The target is the flagellar protein FliJ from Gammaproteobacteria. Its binding site is a helical surface where aromatic and aliphatic side chains lie among charged and polar ones.

Target sequence: MSRQKRLQPVLRLAEGKAEEASRALGYLNQKIEQEAQTKEQLKGYEKEYLQLMRCGDEPGRRMDIQAVLRYQAFVQRLEHAQIQQQEQIELLQRQKDQVTEHWIKTRARVKGLESIIESARREEEREAERKEQKLADEFTSTRYARNS

Starting binder: SPFEGLSLEERLELAMRKIGKVFDRVFNGEGSVADAIRAVALLFASASEDPEIAETATEQLEEFFAAQQ

Here is the predicted structure of the unmutated complex.
């Protein structure tokens, strides 16, 4: 079995690992985008809610203290949720950095194996050409001697 | 329906209290922040001046809270 044929299963395994890392990066990018959109939604609702509270503070109107306290607690939960979303985003970004480093290594291995396989193919091709030339030279010599 | 017979102010107050519990579960890792956001969106829509939007959002908010049990 030729060296390039023996290396093909190794290349396929390396390609599989690179594809696996690529899929993990895609998943992480998607999750980061989703969490960022979630954070922006929370921020938007906080702004809308605070705007609603300002419209209810007209001069000469007494506010129910119980309602005000409940509204403030609601806003605090919206703010707390935004902080948790930001922490999750930062965690996912760190995970993405680690997978990116892994992906680079798996791609380098695939490229290295492709180069080795191509070199082996060219070496085998040159060896076959040398054998054909040697046989052609021997054939020509044999025919030439027989005709003499 | 827990909202039946309530004024708009009473319904909003009850809904905010229930949504607060949803957020508290999310903070404890027991729920989805996406679900909490949807409930907030429905809360605002339920206070809409457009009666068709308000009615639809109120029904969906009731369904949301029923699914939490």
């Amino acid at each position: 079995m030729s060296r390039q044929k023996r290396l093909q299963p190794v290349l396929r395994l390396a390609e599989g690992k690179a594809e696996e890392a690529s899929r993990a990066l895609g998943y992480l990018n998607q999750k980061i985008e989703q969490e960022a959109q979630t954070k922006e939604q929370l921020k938007g609702y906080e702004k809308e809610y605070l705007q609603l509270m300002r419209c209810g503070d007209e001069p000469g109107r007494r506010m129910d203290i119980q309602a005000v306290l409940r509204y403030q607690a609601f806003v605090q939960r919206l703010e707390h949720a935004q902080i948790q979303q930001q922490e999750q985003i930062e965690l996912l970004q760190r995970q993405k950095d680690q997978v990116t480093e892994h992906w680079i290594k798996t791609r380098a291995r695939v490229k290295g194996l492709e180069s080795i396989i191509e070199s082996a193919r060219r070496e085998e091709e040159r060896e076959a050409e040398r054998k054909e030339q040697k046989l052609a030279d021997e054939f020509t010599s044999t025919r030439y001697a027989r005709n003499s | 329906s827990p909202f039946e017979g309530l004024s708009l102010e009473e319904r909003l107050e009850l809904a905010m209290r229930k949504i607060g519990k949803v957020f508290d579960r999310v903070f404890n890792g027991e729920g989805s922040v996406a679900d909490a956001i949807r409930a907030v969106a429905l809360l605002f829509a339920s206070a809409s001046e457009d009666p068709e939007i308000a009615e639809t959002a109120t029904e969906q908010l009731e369904e949301f809270f029923a699914a939490q049990q």

From the binder's first helix, M16, I19, F23 and F27 cover a patch around target F74, L78 and A81, while E13 and D24 pair with target R70 and R77. The second helix lies along target T38, L42 and Y45. All structures and binding effects here are computed, not measured. Each step mutates the reference, the best binder so far, which is initially the starting design.

## Step 1: position 41

The mutation is A to D at position 41, where alanine rests against target Y45. It is predicted to weaken binding. The aspartate hydrogen-bonds to Y45, but binder V33 loses target T38, and the new bond may not repay the cost of partly burying a charge.

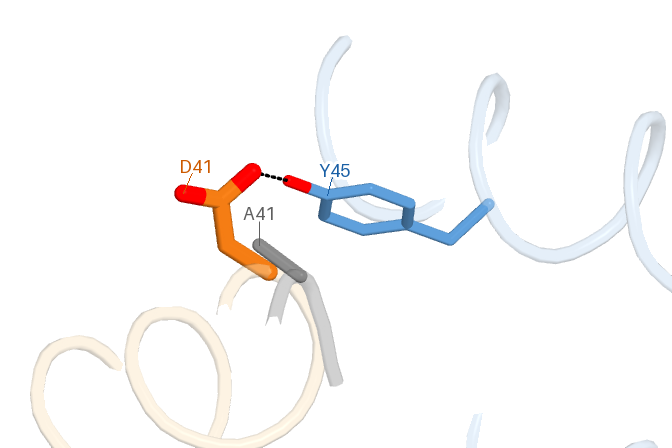
A to D at position 41 beside target Y45, with the old side chain gray, the new one orange and the target blue. Only one of the repeated predictions is pictured each time, with dashes for its possible hydrogen bonds; some don't hold up in repeat predictions, and the text doesn't count them.

## Step 2: positions 40 and 44

V to P at position 40 comes with F to K at position 44. The valine touches target Y45 and F74, and the phenylalanine target Y45, E48 and Y49. The pair is predicted to destabilize the complex greatly. No reliable pose emerges, plausibly because proline disrupts the second helix.

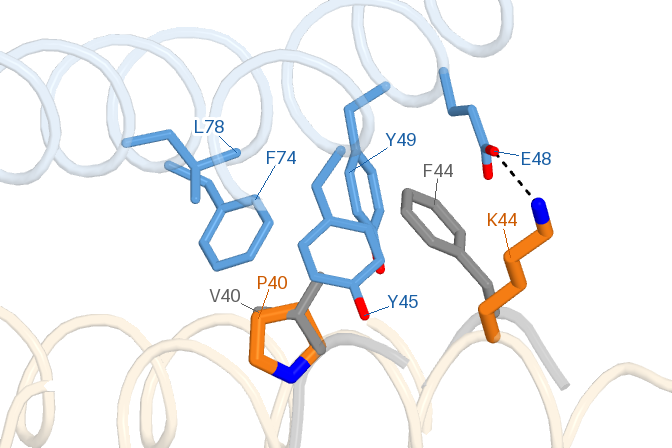
V to P at position 40 and F to K at position 44, near target Y45, E48, Y49 and F74.

## Step 3: positions 24 and 26

D to L at position 24 replaces the salt-bridge partner of target R77, and V to L at position 26 alters a residue that grazes target Q84. Together they are predicted to weaken binding sharply. The binder cannot be placed with confidence, and the lost charge pair is a possible cause.

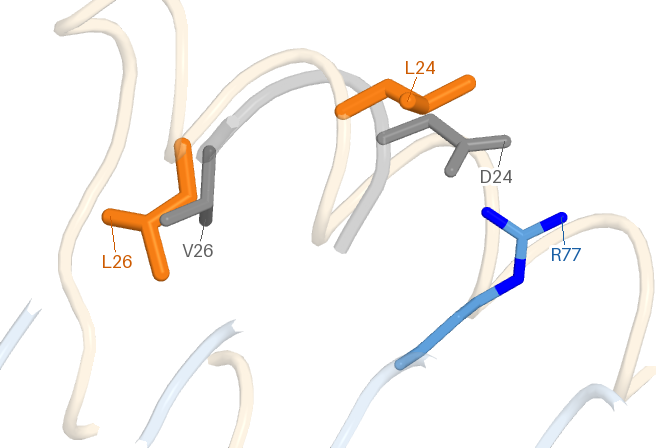
D to L at position 24 and V to L at position 26, with target R77.

## Step 4: positions 23 and 24

This step combines F to L at position 23 with D to W at position 24. The phenylalanine nestles among target L42, R77, L78 and A81, and the aspartate pairs with R77. Binding is predicted to weaken greatly. The pose is uncertain, and either a smaller hydrophobic anchor or the missing acid could be responsible.

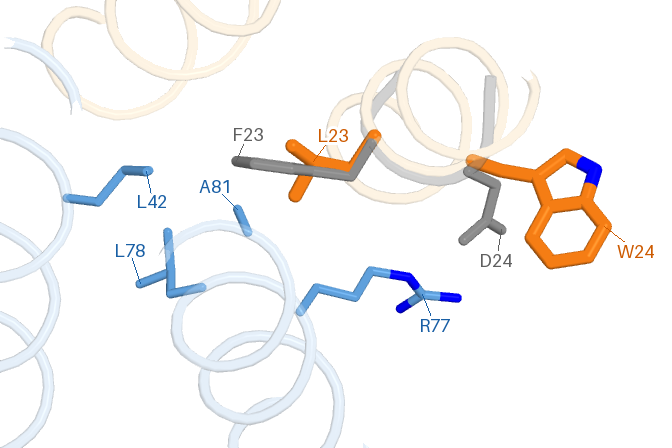
F to L at position 23 and D to W at position 24, laid onto the reference pose near target L42, R77, L78 and A81.

## Step 5: positions 13 and 27

E to D at position 13 shortens the acid paired with target R70, while F to L at position 27 removes a ring lying against target R77, H80 and A81. The combination is predicted to destabilize the complex severely. No dependable structure results; leucine may cover too little surface, though neither mutation is isolated.

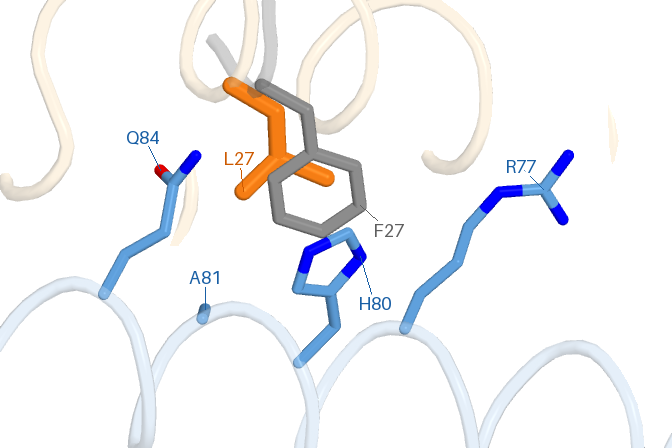
F to L at position 27, with target R77, H80, A81 and Q84.

## Step 6: positions 33 and 43

The mutations are V to H at position 33, which touches target T38, and L to M at position 43, which touches target F74. They are predicted to weaken binding. The histidine meets target A81 and hydrogen-bonds to Q84 and Q85. The methionine keeps target F74, but binder V40 loses it, so the polar gains may come at the expense of hydrophobic packing.

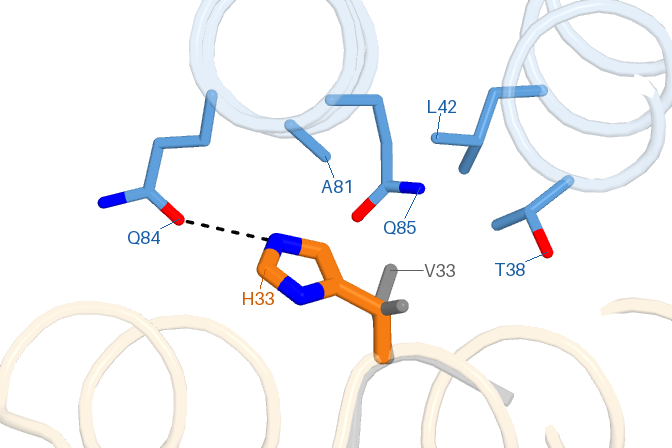
V to H at position 33, with target T38, A81, Q84 and Q85.

## Step 7: positions 23 and 27

F to Y at position 23 and F to V at position 27 change both rings that contact target R77 and A81. This is predicted to weaken binding substantially. The binder's placement is unresolved. A buried hydroxyl, the much smaller valine, or both might spoil the fit.

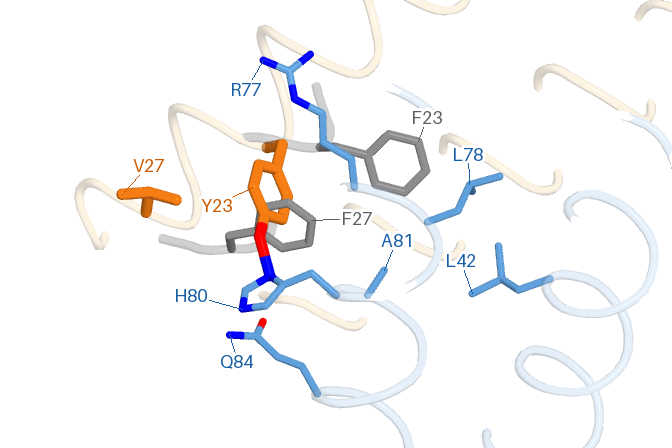
F to Y at position 23 and F to V at position 27, near target L42, R77, H80 and A81.

## Step 8: position 37

I to M at position 37 acts alone, on a residue touching target T38, Q41, L42 and Y45. It is predicted to destabilize the complex greatly. Methionine reaches the same residues, so the contacts do not explain the result. Its more flexible chain may be costlier to hold in place.

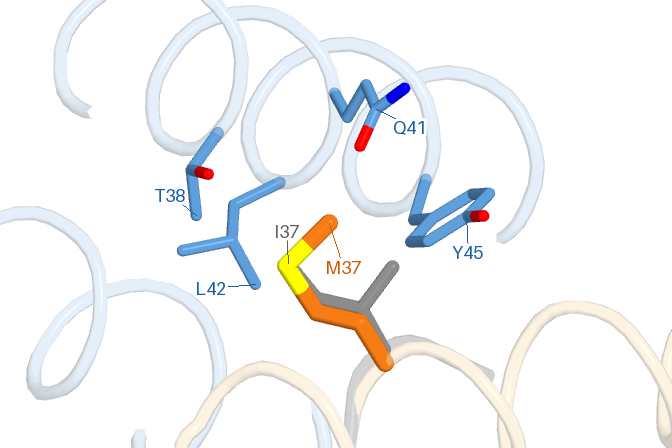
I to M at position 37, among target T38, Q41, L42 and Y45.

## Step 9: positions 13 and 27

E to D at position 13, opposite target R70, now accompanies F to E at position 27, whose ring covers target R77, H80 and A81. Binding is predicted to weaken sharply. There is no trustworthy pose, but an acid probably substitutes poorly for a broad ring, even beside an arginine.

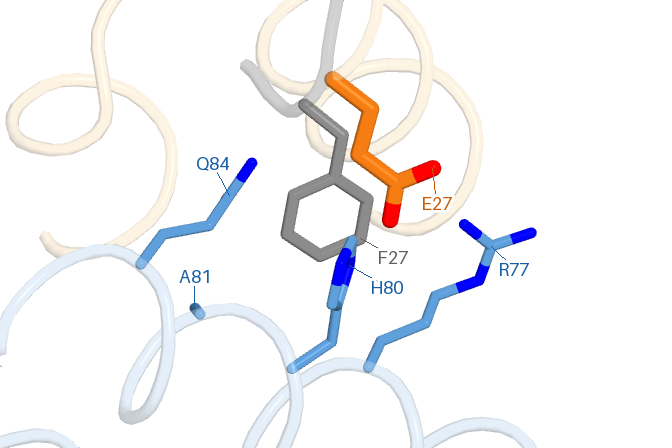
F to E at position 27, with target R77, H80, A81 and Q84.

## Step 10: positions 13 and 24

E to D at position 13 and D to S at position 24 alter the partners of target R70 and R77, respectively. The pair is predicted to destabilize the complex severely, and the binding geometry is uncertain. Position 13 keeps its charge while position 24 loses it, as in steps 3 and 4, making serine the likelier cause.

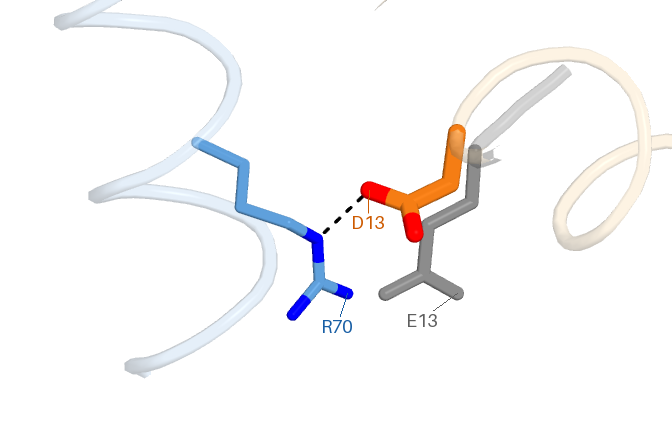
E to D at position 13, beside target R70.

## Step 11: position 23

F to L at position 23 returns by itself, at the spot bounded by target L42, R77, L78 and A81. This single mutation is predicted to weaken binding greatly. No reliable complex emerges, which suggests that the spot needs phenylalanine's size and flat shape as well as its hydrophobicity.

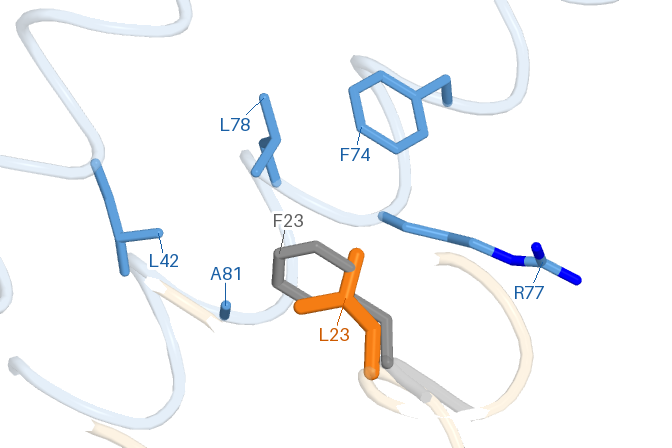
F to L at position 23, among target L42, F74, R77, L78 and A81.

## Step 12: position 34

A to Q at position 34 lengthens a residue with no consistent target contact. The mutation is predicted to strengthen binding. Glutamine hydrogen-bonds to target T38, probably extending the interface without disturbing its core. Q34 joins the reference.

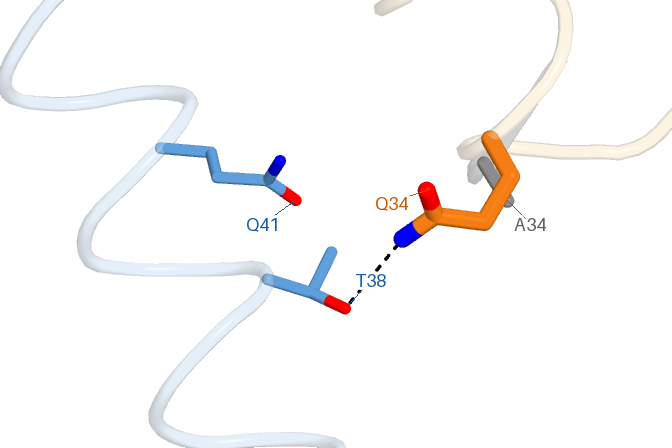
A to Q at position 34, near target T38 and Q41.

## Step 13: positions 20 and 44

G to I at position 20 is paired with F to H at position 44. The glycine has a backbone hydrogen bond to target R77, and the phenylalanine touches target Y45, E48 and Y49. The pair is predicted to stabilize the complex, and both mutations carry forward. Isoleucine lies against target A73, F74 and R77, while histidine retains only Y45. Filling the space beside the glycine may drive the gain, but the two effects are not separated.

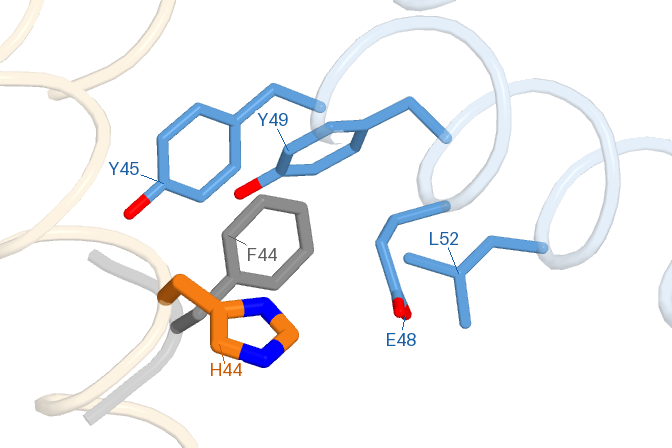
F to H at position 44, with target Y45, E48, Y49 and L52.

## Step 14: positions 40 and 43

V to W at position 40 enlarges a residue touching target Y45 and F74, and L to V at position 43 shrinks another neighbor of F74. Binding is predicted to weaken greatly. The pose is unresolved; tryptophan may crowd the interface, and valine may fall short of the target ring.

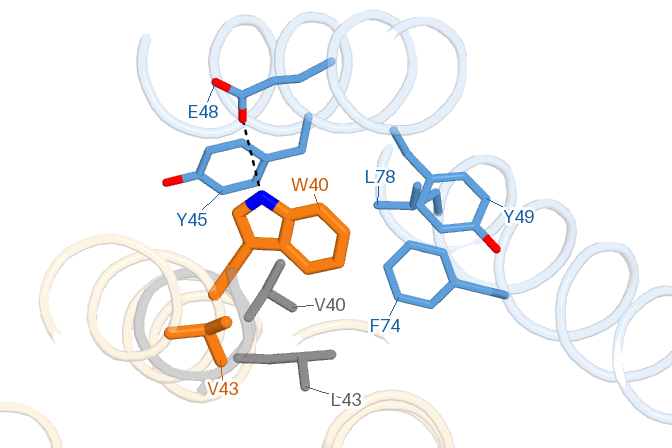
V to W at position 40 and L to V at position 43, near target Y45, F74 and L78.

## Step 15: positions 13 and 37

E to D at position 13, the partner of target R70, comes with I to L at position 37, which in this reference touches target T38, Q41 and L42. These mutations are predicted to strengthen binding, and both enter the reference. Aspartate keeps the salt bridge, and leucine adds target Y45. Binder V33, V40 and A41 gain target Q85, L78 and Y45, respectively. Leucine's branching may seat the second helix better, although neither mutation is tested alone.

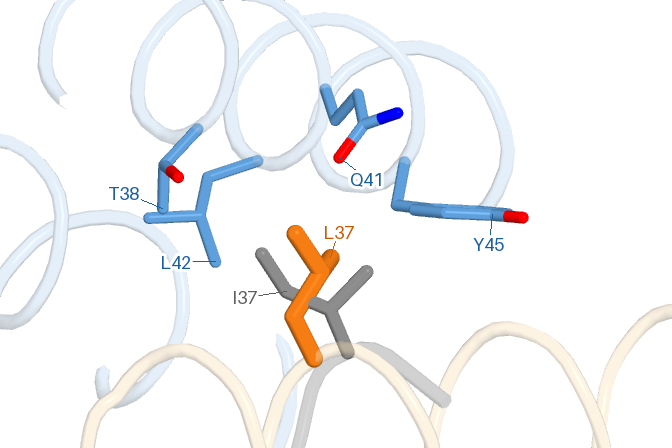
I to L at position 37, among target T38, Q41, L42 and Y45.

## Step 16: positions 17 and 68

R to E at position 17 reverses a charge that only brushes target R70, and Q to H at position 68 changes a third-helix residue with no lasting target contact. Binding is predicted to stay about the same, so the reference stands. Neither new residue engages the target further, which likely explains the indifference.

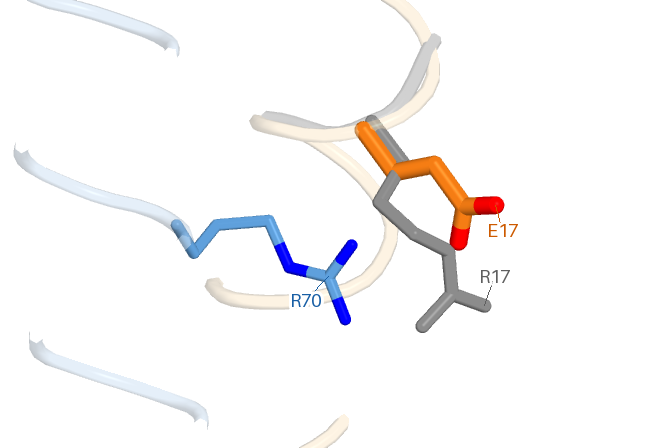
R to E at position 17, beside target R70.

## Step 17: positions 33 and 44

The mutations are V to I at position 33, next to target Q85, and H to K at position 44, next to target Y45. Predicted stability is essentially unchanged, and neither is kept. Isoleucine meets target T38 and L42, and lysine forms a salt bridge with target E48. However, binder V40 loses target L78 and binder A41 loses target Y45, so gains and losses may cancel.

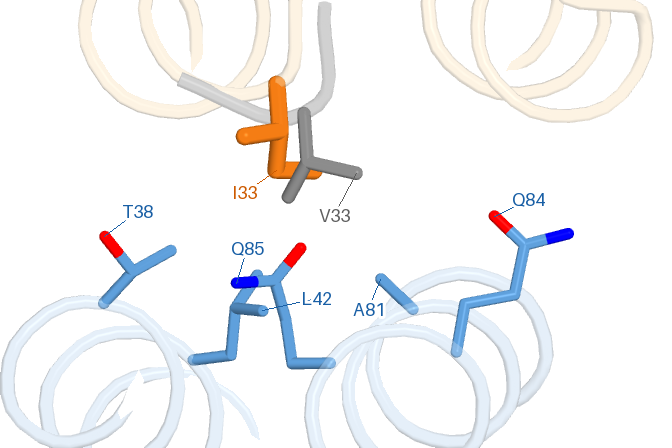
V to I at position 33, with target T38, L42 and Q85.

## The resulting design

The best design comes from step 15 and carries D13, I20, Q34, L37 and H44. Together these mutations are predicted to strengthen binding greatly over the start, with a confidently modelled interface.

Final binder: SPFEGLSLEERLDLAMRKIIKVFDRVFNGEGSVQDALRAVALLHASASEDPEIAETATEQLEEFFAAQQ

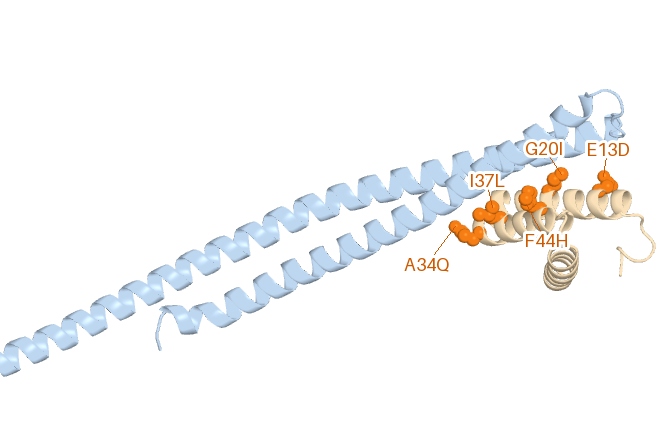
The final complex, with the target pale blue, the binder pale orange and side chains that differ from the start as orange spheres.

On the binder's first helix, the predictions favor a hydrophobic face flanked by acids. M16, I19 and I20 surround target F74, while F23 and F27 cover target R77 and A81, with the clearest evidence for F23. Either acid at position 13 can pair with target R70. D24 appears worth keeping for target R77, though it is never changed alone.

On the second helix, they favor branched aliphatic residues at positions 37, 40 and 43, alanine at 41 against target Y45, and glutamine at 34 to reach target T38. Position 44 appears more permissive. The predictions argue against leucine at 23, methionine at 37 and aspartate at 41. Less directly, from paired mutations, they disfavor proline or tryptophan at 40, losing the ring at 27, and trading hydrophobic packing for extra hydrogen bonds.